User: The target is the ribosomal protein S18 acetylase RimI from Bacillales.

Target sequence: MKFLTTNVWDETLWLNIKDIYYEAFPDHGAKPEKIIRNMFEKGLCTFHIGIEENKPVAMALTGSTKESQYLIIDYLAVKKANQRQGIGNELSLYIKNWAVNQQSFQSILLEVEAEKASENLNRIHFWESCGFILLNDYIHHYIWVPEPYLAMVLPLHQTSPPSSGKEAFNHITNFHRQSFKIVNSNN

Starting nanobody, numbered sequentially along the chain: EVQLVESGGGLVQPGGSLRLSCAASGFTFSSYWMSWVRQAPGKGLEWIGRISSGGSTYYNPSLESLVTISRDNSKNTLYLQMNSLRAEDTATYYCARPPIEDYHPHQDEAYWGQGTTVTVSS

Co-folded model of the target and the binder:
């Protein structure tokens, strides 16, 4: 499998991966396209794409604010037809190696739904198989949805990552806050 | 300037009903999905539900049987109907508009009203 990473918005690339994204995150669970475009314009995010037989089979959106030493995996999705073939683990390992090579990140963070349903537990198990550690000490509640969330962390070095879920969510929520800021184009 | 003004709060007996209103101004109300959120004394914010620009509603499952959200785009007004009220429904109730027209679960910012207080007590 080949991998592609870009921090520049590419319309042709987006047309090739957007079905993977919307298949995985239906019912307004996905950031709207115009928000993702704005995130790229602000330098907040990066696409990582898994390619098999010259076709995208997996995508991830990662991001970080300028002052952060934490990379956030906002979305990771594998095309439904290609699932359960280890592709998600391969893309996660690629992102980990890419993040180490940037030399600026201490840890990778992500969030998962906290409710004890089989799908949520399967997602936690998947990330644990990628080396992420669940932070059970703090449950985050967004003001727009009833679902509670937990943070997971992957340390990239032996130095101390955030040890608490509350600290992890300070970074995650700041990333979301910056993501939704609209840049005035008249400047 | 975006403004949201809630009204209709007050004292109500257990088992009673109450309808809250939120008057919106300073933006194109009909283009935005809108939400109701509440905060009980000494507790965090609790999401009640949202309504799309087209009138589709989504509710917190724990409150779904007790509340109905509606909107009147010609009057720039959002409504929350509450039934079978209990002491635990005592809270300040806020209407909220997201920073963009589309809904997204992980937005942490909102335009808020000042809130209206509902007290459920005999």

Model: All structures and binding outcomes here are computed predictions, with no experiments behind them.

User: Is Pro105 to Lys, in the binder's CDR3 loop, a gain-of-affinity substitution?

Model: No, it reduces predicted affinity. A rigid ring gives way to a flexible, positive side chain, but neither design has a reliable binding pose, so contacts cannot explain the drop.

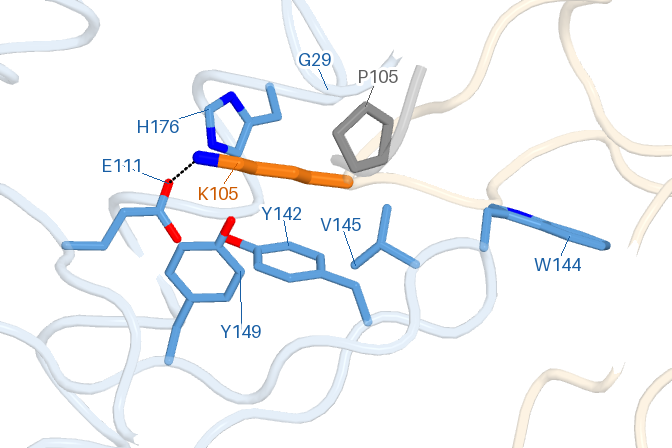
Pro105 to Lys, with the old side chain gray, the new one orange and target residues, including Trp144, Val145 and Tyr149, blue. Each close-up shows one of several predicted models, with close polar atoms joined by dashes; some don't hold up in repeat predictions, and the text doesn't count them.

User: Does Glu109 to Arg, also in CDR3, reduce binding to the target?

Model: Yes, it is predicted to. The charge reversal leaves the binder's placement uncertain, so the cause is unclear.

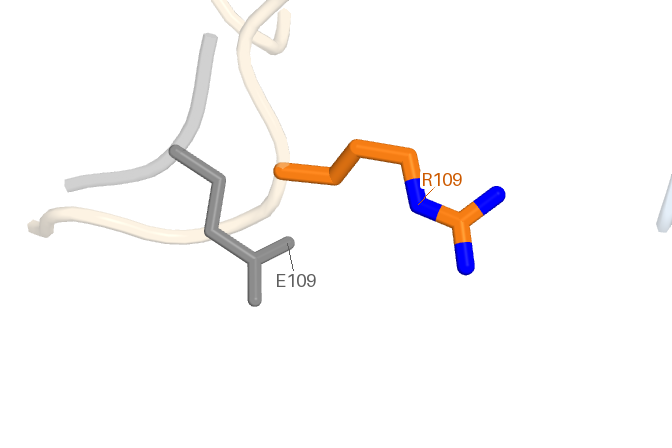
Glu109 to Arg, with the old binder laid onto the new pose and no target residue close enough to draw.

User: Does binding get worse or better with His104 to Asn in the same loop?

Model: Most likely neither, by the prediction. The smaller polar side chain brings no settled pose, and the starting design remains the running best.

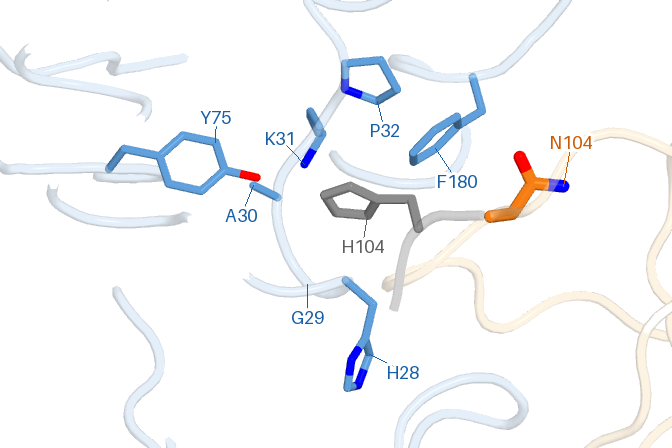
His104 to Asn, with target Gly29, Lys31 and Tyr75.

User: Does pairing Asp102 to Tyr with His104 to Met in CDR3 damage the interface?

Model: Yes, modelled binding suffers. The loop becomes more hydrophobic without finding a definite site, and neither substitution can be blamed alone.

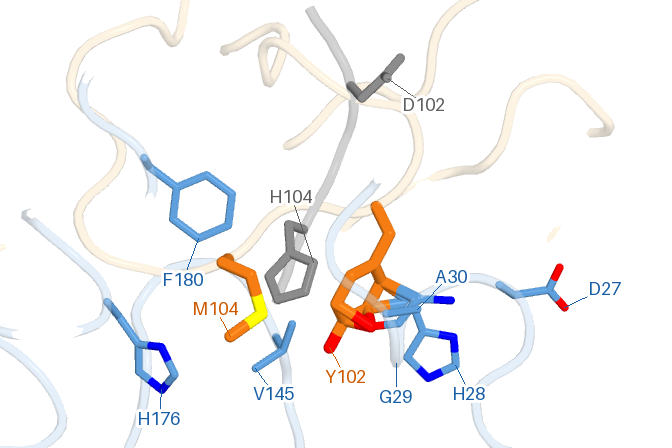
Asp102 to Tyr and His104 to Met, with target His28, Val145 and Phe180.

User: Would the binder bind better or worse after Pro98 to Phe, near the start of CDR3?

Model: Better, in the prediction. The binder now takes a credible pose, with Phe98 against target Trp144. An aromatic ring plausibly suits that broad indole, although removing proline may also let the loop rearrange. This variant becomes the running best.

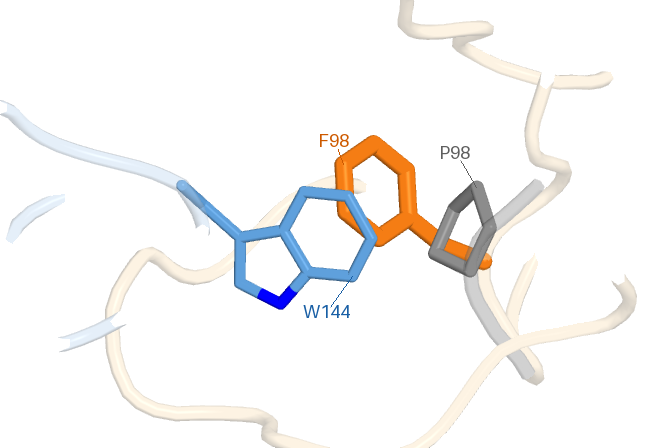
Pro98 to Phe, with target Trp144.

User: If Tyr103 to Phe in CDR3 were the only difference from the running best, would binding remain the same?

Model: No, it is expected to increase. Tyr103 rests against target His28, while Phe103 keeps that contact and also reaches target Trp144. Losing the hydroxyl may let the ring settle into less polar surroundings. Phe103 is carried forward.

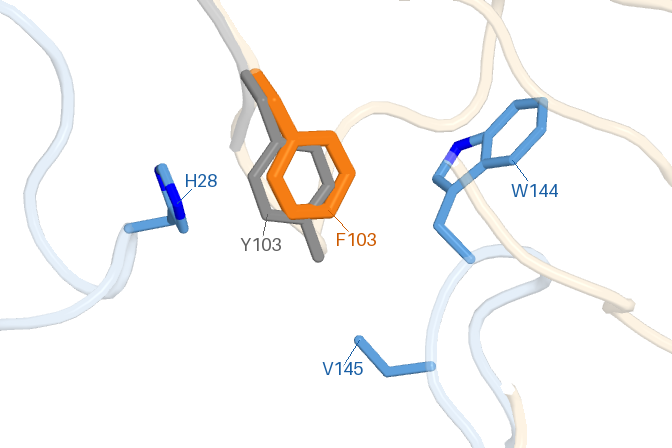
Tyr103 to Phe, with target His28, Trp144 and Val145.

User: Do Pro105 to Lys and Gln107 to Asp, together in CDR3, give a gain in affinity?

Model: No, predicted affinity falls sharply. In the running best, Pro105 touches target Val145, while Gln107 makes a backbone hydrogen bond to target Trp144 and lies against target Phe180. The variant can no longer be placed reliably, and this result cannot separate the two substitutions.

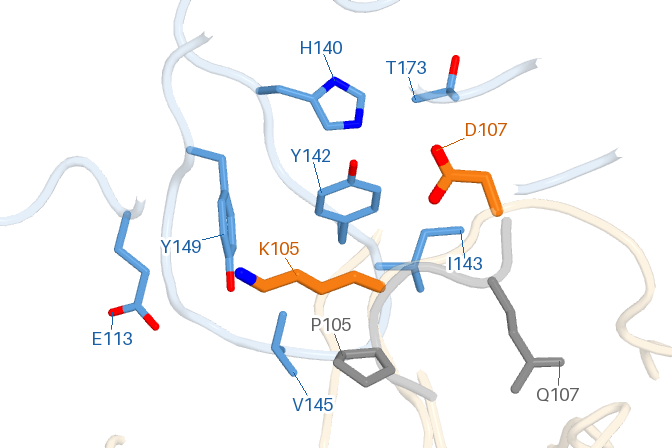
Pro105 to Lys and Gln107 to Asp, laid onto the earlier design's pose, with target Tyr142, Val145 and Tyr149.

User: Does combining His106 to Ile with Glu109 to Tyr in CDR3 reduce binding?

Model: Yes, computed binding drops greatly. His106 sits against target Tyr142, Tyr149 and His176 and hydrogen bonds to Tyr149, while Glu109 forms a salt bridge with target Arg177. The variant has no dependable pose. Isoleucine's side chain cannot hydrogen bond and tyrosine lacks the negative charge, so either loss could matter.

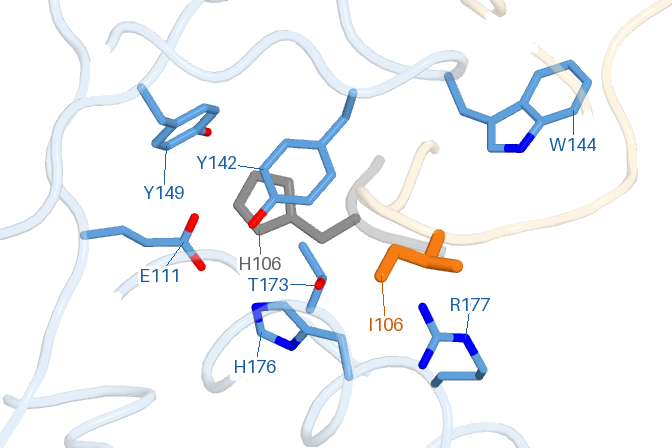
His106 to Ile, with target Tyr142, Tyr149 and His176.

User: Can you tell me whether binding gets worse or better with Pro99 to Ser plus Gln107 to Asp in CDR3?

Model: Better, according to the prediction. Pro99 has no lasting contact with the target, and Ser99 only grazes target Phe180. Asp107 keeps glutamine's backbone hydrogen bond to target Trp144 and its contact with Phe180. Such similar contacts leave the gain unexplained, though a freer backbone could contribute. Both substitutions enter the running best.

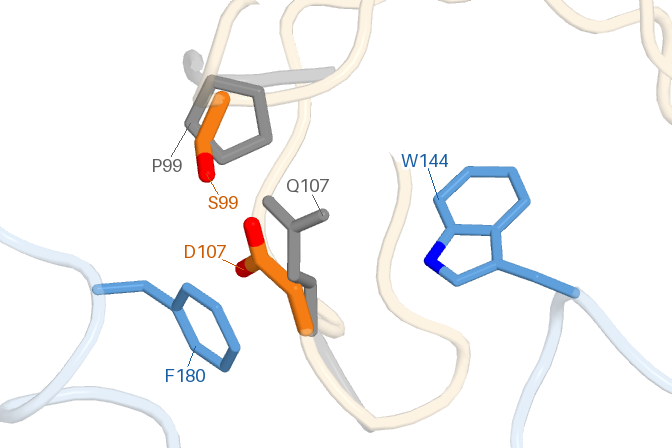
Pro99 to Ser and Gln107 to Asp, with target Trp144 and Phe180.

User: Does Ile100 to Thr in CDR3 damage the interface?

Model: Yes, predicted binding suffers. Ile100 nestles against target Ile35 and Phe180, whereas the smaller, more polar threonine holds no steady contact. Binder His104 also loses its hydrogen bonds to target Tyr75 and the Gly29 backbone, and binder Pro105 leaves target His28. A hydrophobic anchor here seems to help position the rest of the loop.

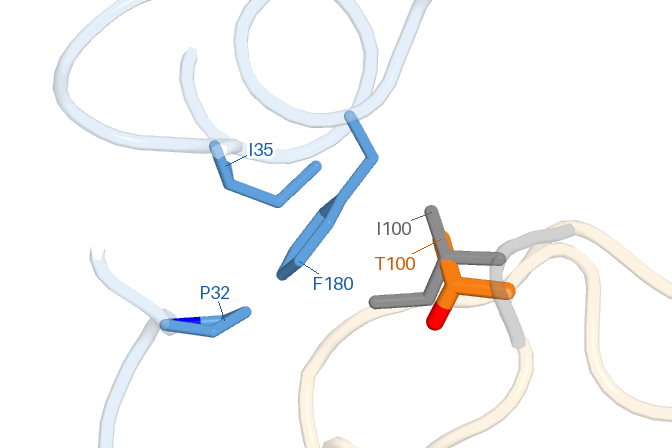
Ile100 to Thr, with target Pro32, Ile35 and Phe180.

User: Would the binder bind better or worse after Asp107 to Arg?

Model: Far worse, as modelled. Arginine retains the backbone hydrogen bond to target Trp144 and the contact with target Phe180. Elsewhere, binder Ile100 loses Phe180, while binder Trp47 and Pro61 gain target Val145 and Pro146, respectively. These shifts do not explain so large a drop. A positive charge may be unwelcome near target Arg177 and Lys181, but that is an inference.

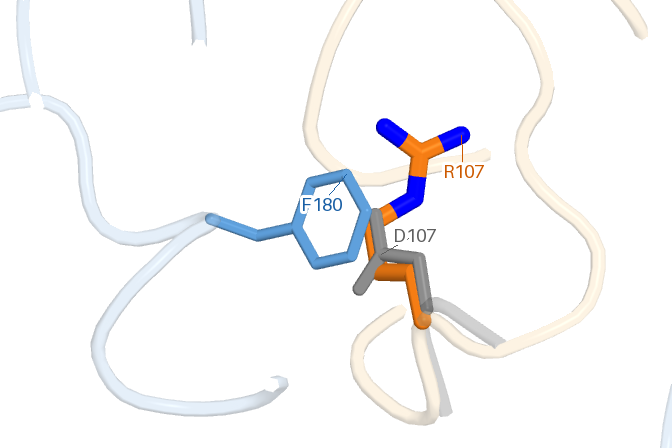
Asp107 to Arg, with target Phe180.

User: If Pro105 to Lys were the only difference from the current running best, would binding remain the same?

Model: No, it is predicted to increase greatly. Pro105 touches target His28 and Val145, while Lys105 lies along Val145 and Tyr149, probably using its long hydrocarbon stem. Binder Trp47 and Pro61 gain target Val145 and Pro146, binder Ile100 trades target Phe180 for Lys34, and binder His106 lets go of Tyr149.

The same substitution hurts predicted binding in the starting design, so context matters. The earlier, poorly faring variant with Lys105 and Asp107 differs from this one only in having Pro99, which suggests that Ser99 lets the loop accommodate them. Lys105 joins the running best.

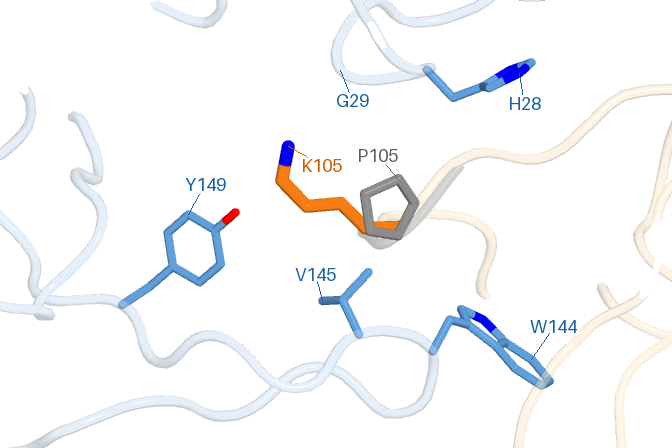
Pro105 to Lys, with target His28, Val145 and Tyr149.

User: Is Ser35 to Arg in CDR1, with Phe103 to Leu in CDR3, a gain-of-affinity combination?

Model: No, computed affinity is much lower. Both positions still touch target Trp144, but Leu103 lacks phenylalanine's contact with target His28. In the binder's framework, Leu45 loses target Ile143, and Trp47 loses target Val145 and Pro146. New contacts, including a hydrogen bond from binder Lys105 to target Tyr149, do not compensate. The bulky arginine may push the framework away, though neither substitution is tested alone.

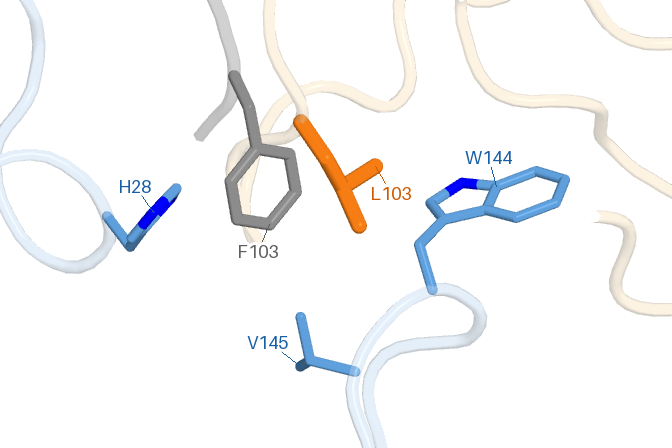
Phe103 to Leu, with target His28, Trp144 and Val145.

User: Does His104 to Pro reduce binding to the target?

Model: Yes, severely in the prediction. His104 hydrogen bonds to target Tyr75 and the backbone of Gly29 and Lys31, and fits against target Ala30, Lys31, Pro32 and Phe180. Proline merely brushes target Gly29 and Trp144, and binder His106 loses its hydrogen bond to Lys31 too. Proline donates no hydrogen bonds and restricts the backbone, which likely dismantles this network.

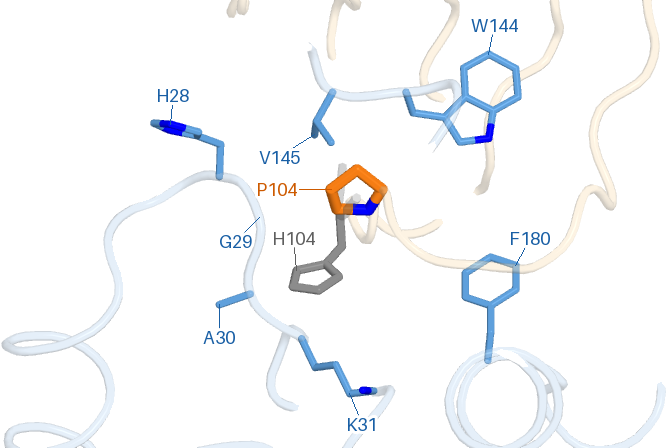
His104 to Pro, with target Gly29, Ala30, Lys31 and Phe180.

User: Does binding get worse or better with the Lys105 to Trp variant?

Model: Most likely neither, as predicted binding is about the same. Tryptophan keeps the contacts with target Val145 and Tyr149 and adds Tyr142, while binder His104 loses its hydrogen bond to the target Lys31 backbone. This suggests that packing matters more than positive charge at position 105. The running best keeps lysine.

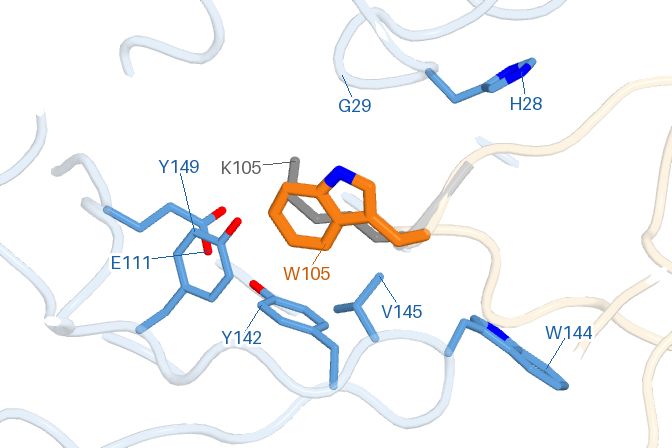
Lys105 to Trp, with target Tyr142, Val145 and Tyr149.

User: Would His104 to Leu with Asp107 to Phe damage the interface?

Model: Yes, binding is expected to suffer badly, and no trustworthy pose remains. Leucine's side chain cannot replace histidine's hydrogen bonding, and phenylalanine adds bulk where Asp107 meets target Trp144 and Phe180. Either or both could be responsible.

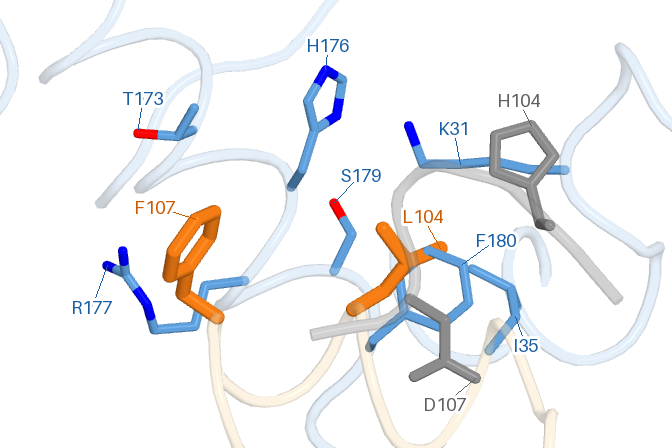
His104 to Leu and Asp107 to Phe, laid onto the earlier design's pose, with target Lys31, Arg177 and Phe180.

User: Would the binder bind better or worse after Ala96 to Met, at the base of CDR3?

Model: Much worse, by the prediction. Both side chains touch target Trp144, but with methionine, binder Ser35 loses Trp144, binder Trp112 loses target Ile143 and binder His104 loses target Pro32. Binder Phe103 does gain target Val145. The longer side chain probably crowds the pocket around Trp144, and Ala96 stays.

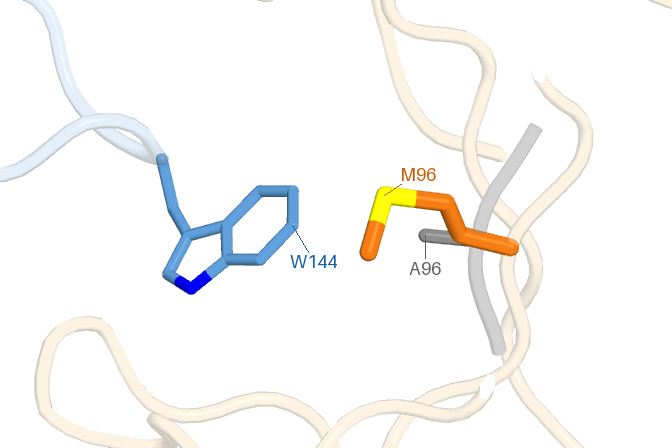
Ala96 to Met, with target Trp144.

User: Which design is best overall?

Model: The one carrying Pro98 to Phe, Pro99 to Ser, Tyr103 to Phe, Pro105 to Lys and Gln107 to Asp. It has a confidently modelled interface and is predicted to bind far better than the start.

Its sequence: EVQLVESGGGLVQPGGSLRLSCAASGFTFSSYWMSWVRQAPGKGLEWIGRISSGGSTYYNPSLESLVTISRDNSKNTLYLQMNSLRAEDTATYYCARFSIEDFHKHDDEAYWGQGTTVTVSS

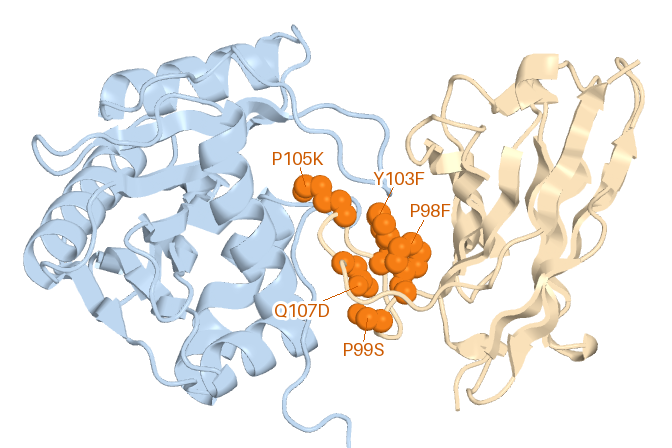
The whole final complex, with the target pale blue, the binder pale orange and the side chains that differ from the start as orange spheres.

User: What does this target want from a binder?

Model: The predictions favor a snug, largely hydrophobic pocket around target Trp144. The binder builds it from aromatic Phe98 and Phe103, small Ser35, Ala96 and Ala110, and framework Val37, Trp47 and Trp112, while its Arg50 hydrogen bonds to the Trp144 backbone.

Along CDR3, they favor hydrophobic Ile100 against target Pro32, Lys34 and Ile35, and a long or aromatic side chain at 105 against target Val145 and Tyr149, with serine rather than proline at 99. Polar contacts also hold the modelled loop. Binder His104 hydrogen bonds to target Gly29, Lys31 and Tyr75, and binder His106 to target Lys31, Glu111 and His176. Binder Asp107 lies against target Phe180, and in this design binder Asp108 supplies the salt bridge to target Arg177.

The predictions argue against bulk at binder position 96, a small polar residue at 100, proline at 104 and arginine at 107. Less directly, since these come in pairs of substitutions, they also discourage arginine at 35 and hydrophobic replacements for His104 or His106.